Minibinder mutations against a ClbS/DfsB family four-helix bundle protein

Target, a ClbS/DfsB family protein from Chloroflexota (possibly one domain of it): MDREELLKQMHAGRERLNEALGRVDESRMTVPVLPNDWSVKDLVAHIGWWEQRITGLYTVLSRGELPGADNDMPVDALNARVYAENRDRSLAEVVRDERDAYQALLWLAESAPDDDLFNPDRFAWTEGEPFVRWIISNTYGHYDEHLPDLLVWLNT

Starting binder, 70 residues: RKLSPEEREKAIEEYEKFFEKAFRRFEKRFEQILEEEDEDSEEKLERVTEKFEENLEALLEDFFDFLEEN

Here is the predicted structure of the unmutated complex.
Amino acid sequence: MDREELLKQMHAGRERLNEALGRVDESRMTVPVLPNDWSVKDLVAHIGWWEQRITGLYTVLSRGELPGADNDMPVDALNARVYAENRDRSLAEVVRDERDAYQALLWLAESAPDDDLFNPDRFAWTEGEPFVRWIISNTYGHYDEHLPDLLVWLNT
Amino acid sequence: RKLSPEEREKAIEEYEKFFEKAFRRFEKRFEQILEEEDEDSEEKLERVTEKFEENLEALLEDFFDFLEEN
Repeated sequence: MDREELLKQMHAGRERLNEALGRVDESRMTVPVLPNDWSVKDLVAHIGWWEQRITGLYTVLSRGELPGADNDMPVDALNARVYAENRDRSLAEVVRDERDAYQALLWLAESAPDDDLFNPDRFAWTEGEPFVRWIISNTYGHYDEHLPDLLVWLNT
Repeated sequence: RKLSPEEREKAIEEYEKFFEKAFRRFEKRFEQILEEEDEDSEEKLERVTEKFEENLEALLEDFFDFLEEN
């Protein structure tokens, strides 16, 4: 994978996510229609939280520092905490923060050195995986994990 | 709210994996700093060790909260 292919896949994944979200009436965004009693708002907050973590992770790794625990904790515990912390946030705030988090990752994908993104040995913390894996897993890879549940609901 | 006994055991096993990762990542970075032998290596080792201790405390606190709730 190179930068051009990454950006192509990020844009395509974003289009898939935005198309599905665009089918949801605003009044239904807060109704718990997804598995585990999640609303679409809860899903957007969840996606945004994971996206915003990756820009910070890159910064810390680029400085040669050890990343914080939130980058290596049980996922279910983190997801439960994120759900609880974001439940009372407004829809507008949640949507805005998710968009800002994605734009920061897009900027990172556009501007970071190839070596930082694609060299599997660049950072010891990634243990032989290239950093781009974290960008993929927290953008279009992550959207594609959740899109089936959203699309099932939208098609019923 | 309550996990089944099987779900609880699975979650405990996940915590164990993350403790192991925290130690492994700390050890790798610590060794790397020693091999680099930069002028500021002692300062880097101190910072990495402090961060590792913070990470362990965060994992332990989260784990104990999990045990109290389940």

The site spans two stretches of the target's loops and helices. One runs from Gly64 to Ala77 and is largely nonpolar, with acidic Glu65 and Asp72 along the way. The other runs from Asp121 to Glu127 and includes Ala124 and Trp125. The binder faces them with two helices. All structures and effects described here are computed, and none is measured by experiment.

Mutant 1. R24Y replaces Arg24 on the binder's first helix, which forms a salt bridge with target Glu127. In the model, this seems to hurt binding relative to the starting design, and it is dropped. Tyr24 only grazes Glu127. A bulky ring may suit this polar spot poorly, and the lost charge need not be the cause.

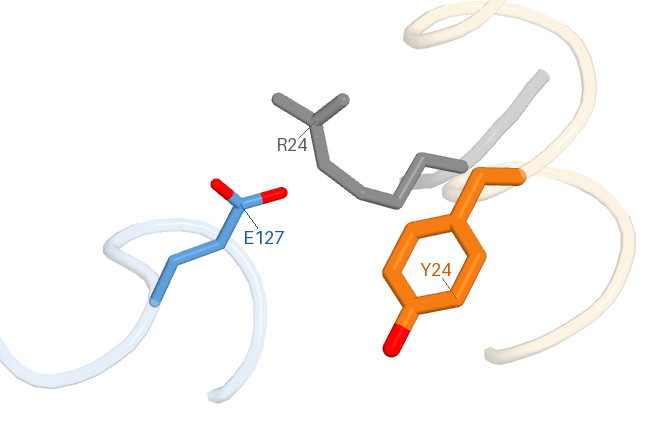
R24Y beside target Glu127, with the old side chain gray, the new one orange and target residues blue. Only one of the repeated predictions is pictured each time, with dashes for its possible hydrogen bonds; the text counts only contacts that most of the models share.

Mutant 2. V48A shortens Val48 on the second helix, which brushes target Leu66. The prediction is a gain for binding, and the mutation is kept. Ala48 makes the same faint contact, but binder Arg47 now pairs with target Glu65 and binder Lys51 reaches target Pro67, while binder Arg29 eases off target Gly64. The smaller side chain may let the helix settle differently against the loop.

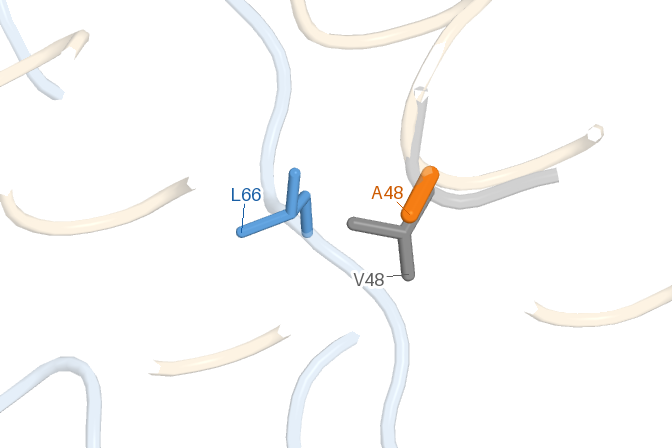
V48A with target Leu66.

Mutant 3. F18E+K28E changes two first-helix residues: Phe18, which lies against target Asp72, Met73 and Pro74, and Lys28, which now has no stable contact. Were the binder to take on both, the expected result would be a large loss of binding, so neither is kept. The model cannot place this mutant reliably. Repulsion from target Asp72 and Glu127 is plausible, though the two effects cannot be separated.

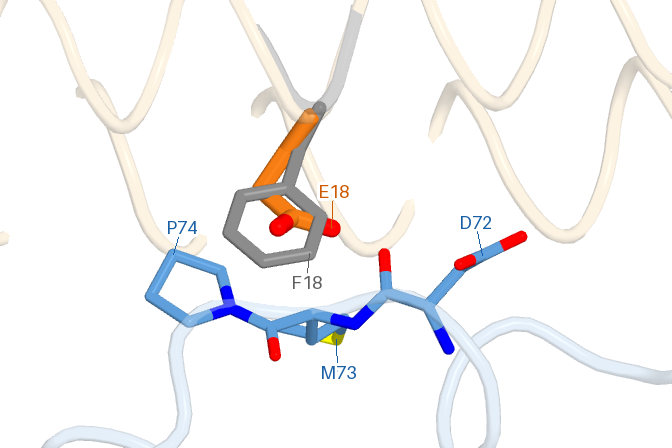
F18E overlaid on the earlier design's pose, with target Asp72, Met73 and Pro74.

Mutant 4. E14Y replaces first-helix Glu14, which has no lasting contact with the target. The mutant is predicted to bind about as well as the best design so far, and Glu14 stays. Tyr14 rests against target Pro74, but this peripheral contact apparently adds little.

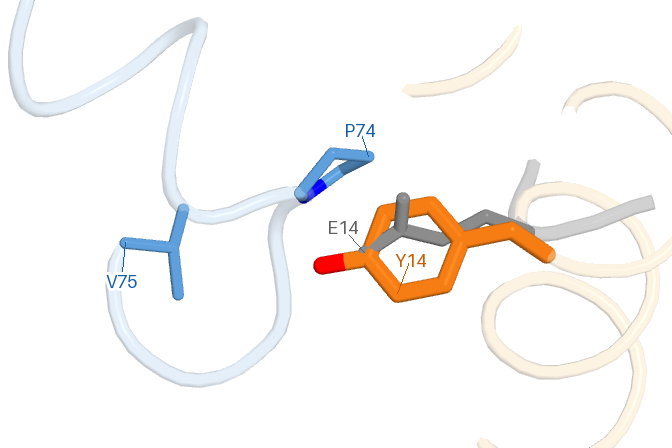
E14Y with target Pro74 and Val75.

Mutant 5. F18S removes the Phe18 ring from its place against target Asp72, Met73 and Pro74. Under F18S, modelled binding is better, and the mutation is carried forward. Ser18 hydrogen-bonds to the Asp72 backbone and still touches Pro74. Binder Lys21 and Ala22 now meet Asp72, and binder Glu14 meets Pro74, suggesting that a small, neutral side chain lets the helix sit closer. The gain comes even though binder Arg25 loses its bonds to target Trp125 and Glu127, and binder Arg47 its bridge to target Glu65.

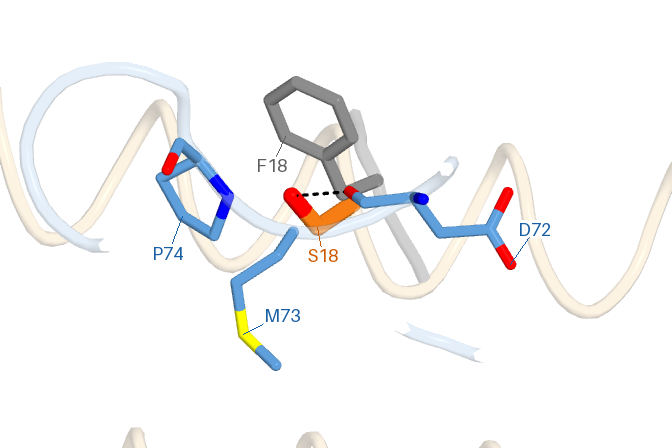
F18S with target Asp72, Met73 and Pro74.

Mutant 6. R24N exchanges Arg24, still paired with target Glu127, for a short amide. This seems to matter little for predicted binding, and Arg24 stays. Asn24 makes no lasting contact, so the salt bridge appears dispensable in this design.

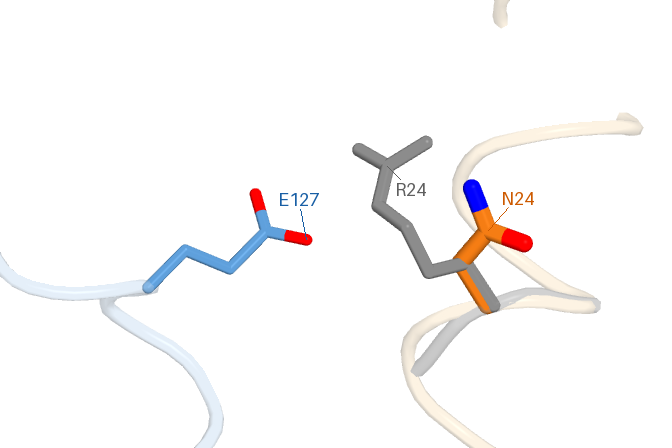
R24N with target Glu127.

Mutant 7. R25E reverses the charge of first-helix Arg25, which pairs with target Asp72, hydrogen-bonds to the Asn71 backbone and leans on Trp125. The model points to a severe loss for binding, and Arg25 is retained. No dependable complex emerges. Arginine links both stretches of the site, whereas a shorter, negative glutamate probably loses those links and repels Asp72.

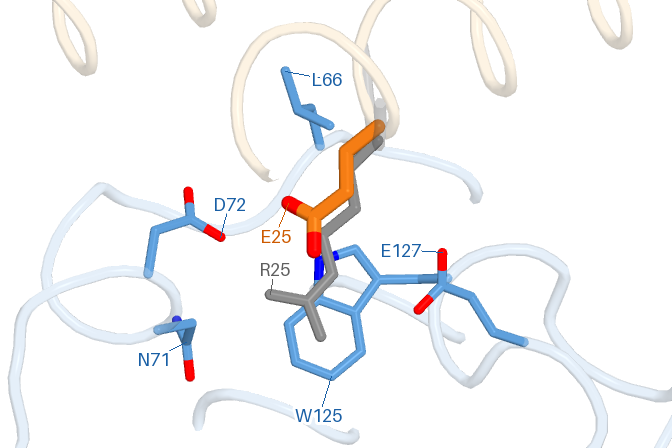
R25E overlaid on the earlier design's pose, with target Leu66, Asn71, Asp72, Trp125 and Glu127.

Mutant 8. R24E reverses the charge of Arg24, the partner of target Glu127. Adopting it would be expected to weaken binding, so it is set aside. Glu24 sits close to Glu127, and although binder Lys21 and Lys28 now pair with that residue, binder Ala22 and Leu59 leave target Asp72. Binder Arg25 also trades its backbone bond from target Asn71 to Trp125. Since neutral Asn24 is tolerated, repulsion is the likely cause.

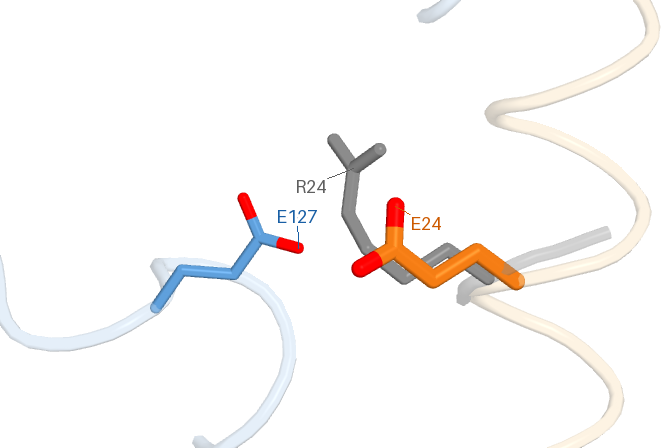
R24E with target Glu127.

Mutant 9. K28A+Q32R changes two first-helix residues: Lys28, which skims target Ala124, and Gln32, which has no stable contact. The mutant is predicted to bind more avidly than the best design so far, and both mutations are kept. Ala28 and Arg32 both lie against Ala124, and Arg32 hydrogen-bonds to the backbone of target Asp121. Arginine's reach probably extends the interface, though this mutant cannot divide the credit.

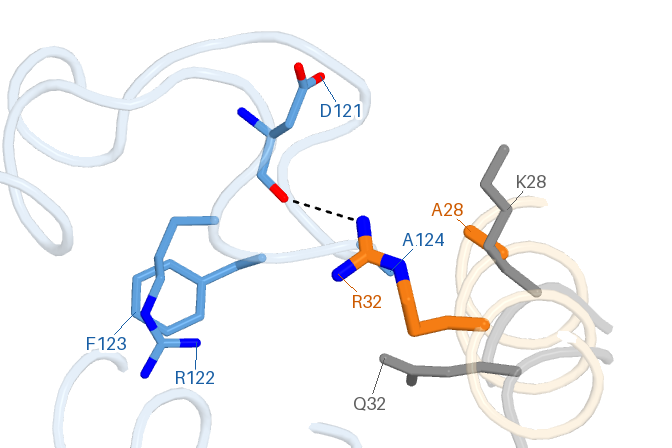
Q32R and K28A with target Asp121, Arg122, Phe123 and Ala124.

Mutant 10. R32G+A58F replaces Arg32, which contacts target Asp121 and Ala124, and second-helix Ala58, which grazes target Ala69 and Met73. With this pair, computed binding is worse, and both are dropped. Phe58 touches target Ala69, Met73 and Arg81, but Gly32 holds nothing and binder Ala28 leaves Ala124. The lost arginine contacts and glycine's tendency to loosen helices may be responsible, though Phe58 could contribute.

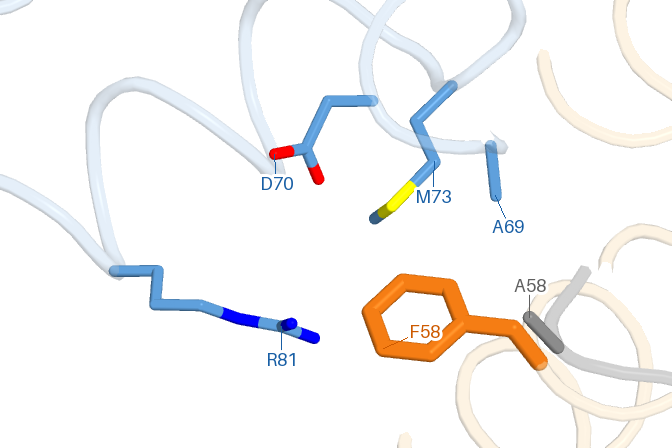
A58F with target Ala69, Asp70, Met73 and Arg81.

Mutant 11. R24Q+K51M removes two positive charges: Arg24, paired with target Glu127, and second-helix Lys51, which lies along target Leu66. In the model, this seems to hurt binding badly, and neither is kept. The binder has no reliable placement. Given the tolerance for Asn24, suspicion falls on K51M, but it is not tested alone.

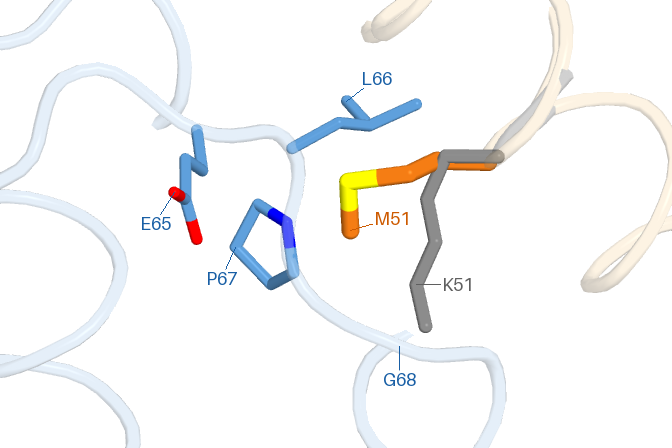
K51M overlaid on the earlier design's pose, with target Glu65, Leu66, Pro67 and Gly68.

Mutant 12. R32F+K51W puts aromatic rings in place of Arg32, at target Asp121 and Ala124, and Lys51, at target Leu66. The predicted effect is a major loss for binding, and the pair is discarded. No trustworthy complex results. Phenylalanine cannot make arginine's hydrogen bond, and tryptophan may suit the loop less well than flexible lysine. Either could be responsible.

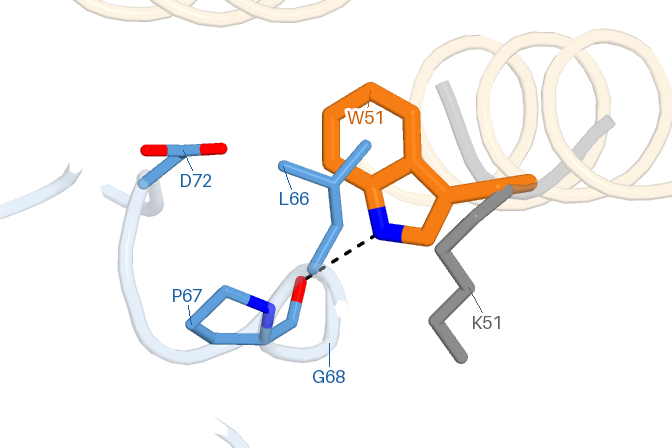
K51W with target Leu66, Pro67, Gly68 and Asp72.

Mutant 13. F26L+R29K alters first-helix Phe26, which lightly touches target Leu66, and Arg29, which hydrogen-bonds to the backbone of target Gly64. Were the binder to take on both, predicted binding would fall sharply, so both are dropped. The model finds no convincing arrangement. The old contacts hardly explain so large an effect, although Phe26 may support the binder's own fold.

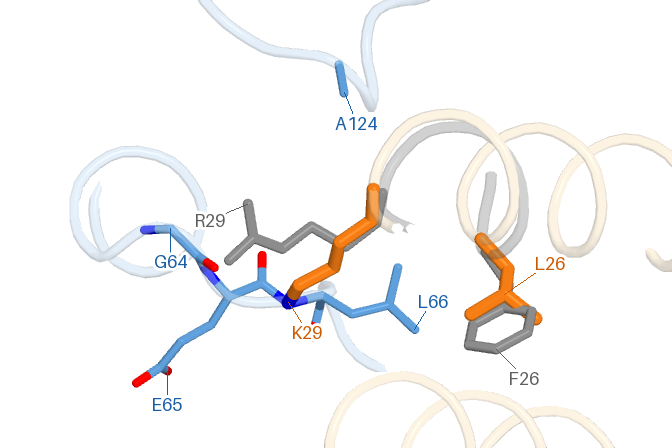
R29K and F26L overlaid on the earlier design's pose, with target Gly64, Glu65, Leu66 and Ala124.

Mutant 14. F26M+N55E changes Phe26, near target Leu66, and second-helix Asn55, which hydrogen-bonds to the backbone of target Pro67 and Ala69. The mutant is expected to bind far less avidly than the best design so far and is not kept. Its position on the target is uncertain. Glutamate cannot donate hydrogen bonds as asparagine does, but losing Phe26 might also account for the result.

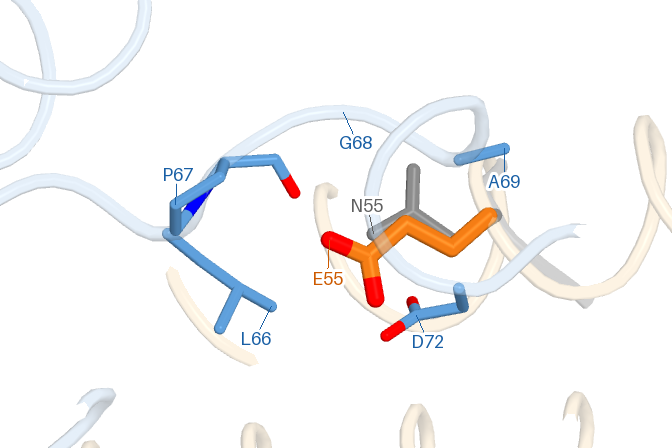
N55E overlaid on the earlier design's pose, with target Leu66, Pro67, Gly68, Ala69 and Asp72.

Mutant 15. F26M+L59A replaces Phe26, beside target Leu66, and second-helix Leu59, which rests on target Asp72 and Met73. Under these mutations, modelled binding is much worse, and neither is carried forward. Again no dependable complex forms. Alanine probably leaves a gap over Met73, yet every mutant lacking Phe26 fares this way, so a shared cause is possible.

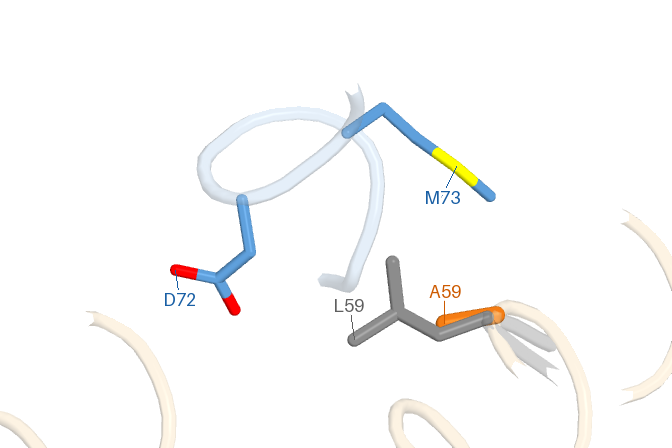
L59A overlaid on the earlier design's pose, with target Asp72 and Met73.

Mutant 16. R29V+A58I replaces Arg29, bonded to the target Gly64 backbone, and Ala58, which skims target Ala69 and Met73. The pair seems to help predicted binding, and both mutations are kept. Val29 nestles against target Leu66 and Trp125, Ile58 covers Ala69, and binder Arg32 gains a hydrogen bond to the backbone of target Arg122. Added nonpolar contact probably outweighs the lost Gly64 bond, though neither mutation is isolated.

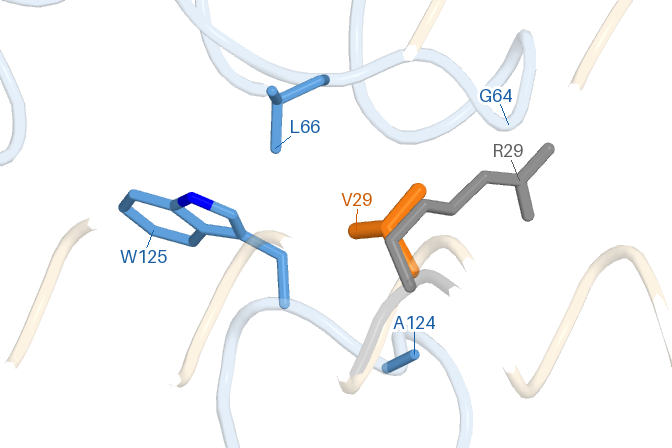
R29V with target Gly64, Leu66, Ala124 and Trp125.

Mutant 17. A28K restores lysine where Ala28 touches target Ala124. By the model, this is close to a non-event for binding, and Ala28 stays. Lys28 keeps the Ala124 contact, and binder Arg25 moves against target Glu127. This tolerance suggests that Q32R supplies most of the gain in mutant 9.

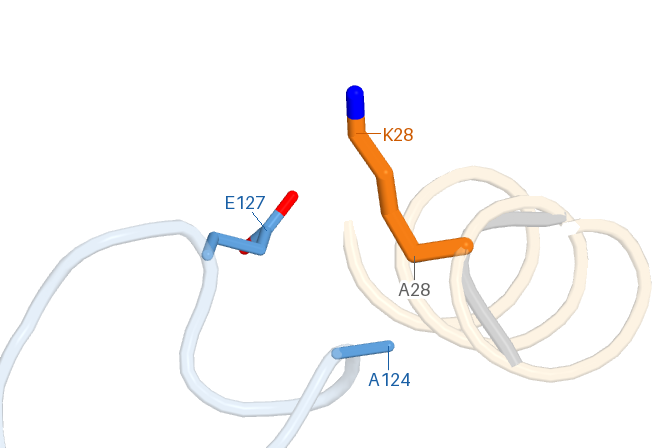
A28K with target Ala124 and Glu127.

Mutant 18. E14D shortens Glu14, which now brushes target Pro74. Making this change would leave predicted binding about the same, so it is not adopted. Asp14 lies against Pro74 but also near the negative target Asp76. The effects may cancel, or both may be small at this edge.

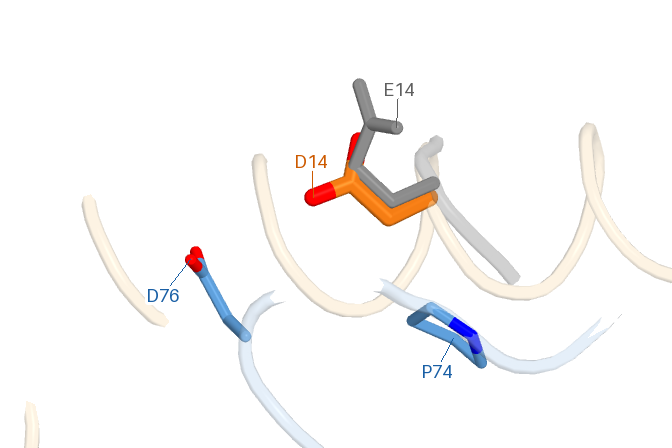
E14D with target Pro74 and Asp76.

Mutant 19. Y15W+A28S changes first-helix Tyr15, against target Pro74, and Ala28, against target Ala124. The mutant should, by prediction, bind much as the best design so far does, and neither mutation is kept. Trp15 touches target Met73 as well as Pro74, Ser28 stays on Ala124, and binder Phe52 reaches target Leu66. The extra contacts apparently bring no net benefit.

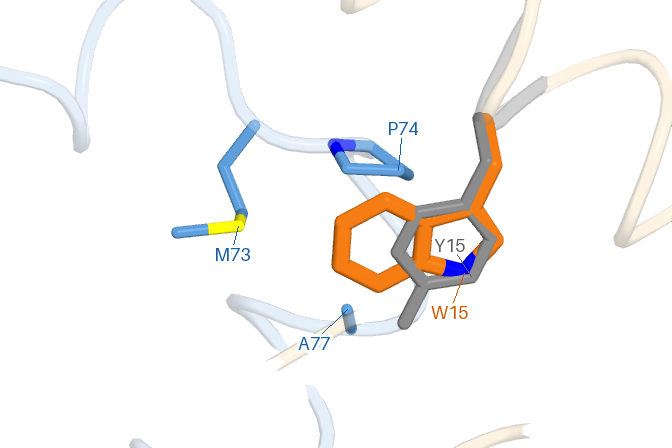
Y15W with target Met73, Pro74 and Ala77.

The best design overall is mutant 16, which carries F18S+K28A+R29V+Q32R+V48A+A58I. It is predicted to bind far better than the starting design, and its interface is modelled with confidence.

Final binder: RKLSPEEREKAIEEYEKSFEKAFRRFEAVFERILEEEDEDSEEKLERATEKFEENLEILLEDFFDFLEEN

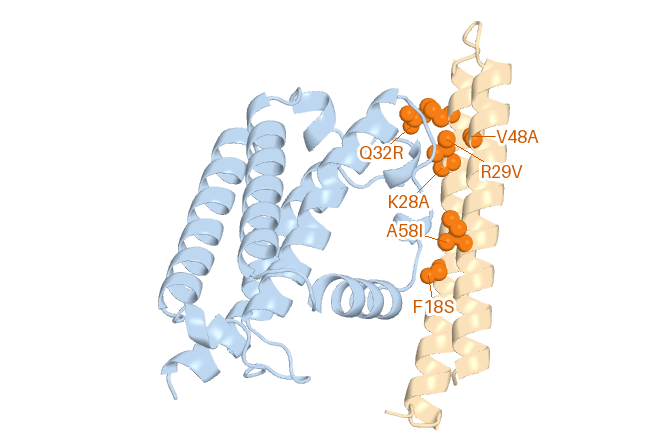
The final complex, with the target pale blue, the binder pale orange and side chains that differ from the start as orange spheres.

Against this target, the predictions favor a binder that joins both stretches of the site. Binder Arg25 does so centrally, reaching target Asn71, Asp72, Trp125 and Glu127. Hydrogen-bond donors suit the target's exposed backbone: small Ser18 at Asp72, Asn55 at Pro67 and Ala69, and long Arg32 at Asp121 and Arg122. Moderately sized nonpolar side chains cover the rest, with binder Val29 on target Leu66 and Trp125, Ile58 on Ala69, and Leu59 on Met73. Binder position 48 favors alanine over valine.

Binder Phe26, Lys51, Asn55 and Leu59 are best left in place, although the evidence for each comes only from double mutants. Binder positions 14 and 28 accept several side chains, and position 15 appears to take either tyrosine or tryptophan. The predictions argue against negative charge facing target Asp72 or Glu127, above all at binder position 25, and against the aromatic rings tried at binder positions 18 and 24.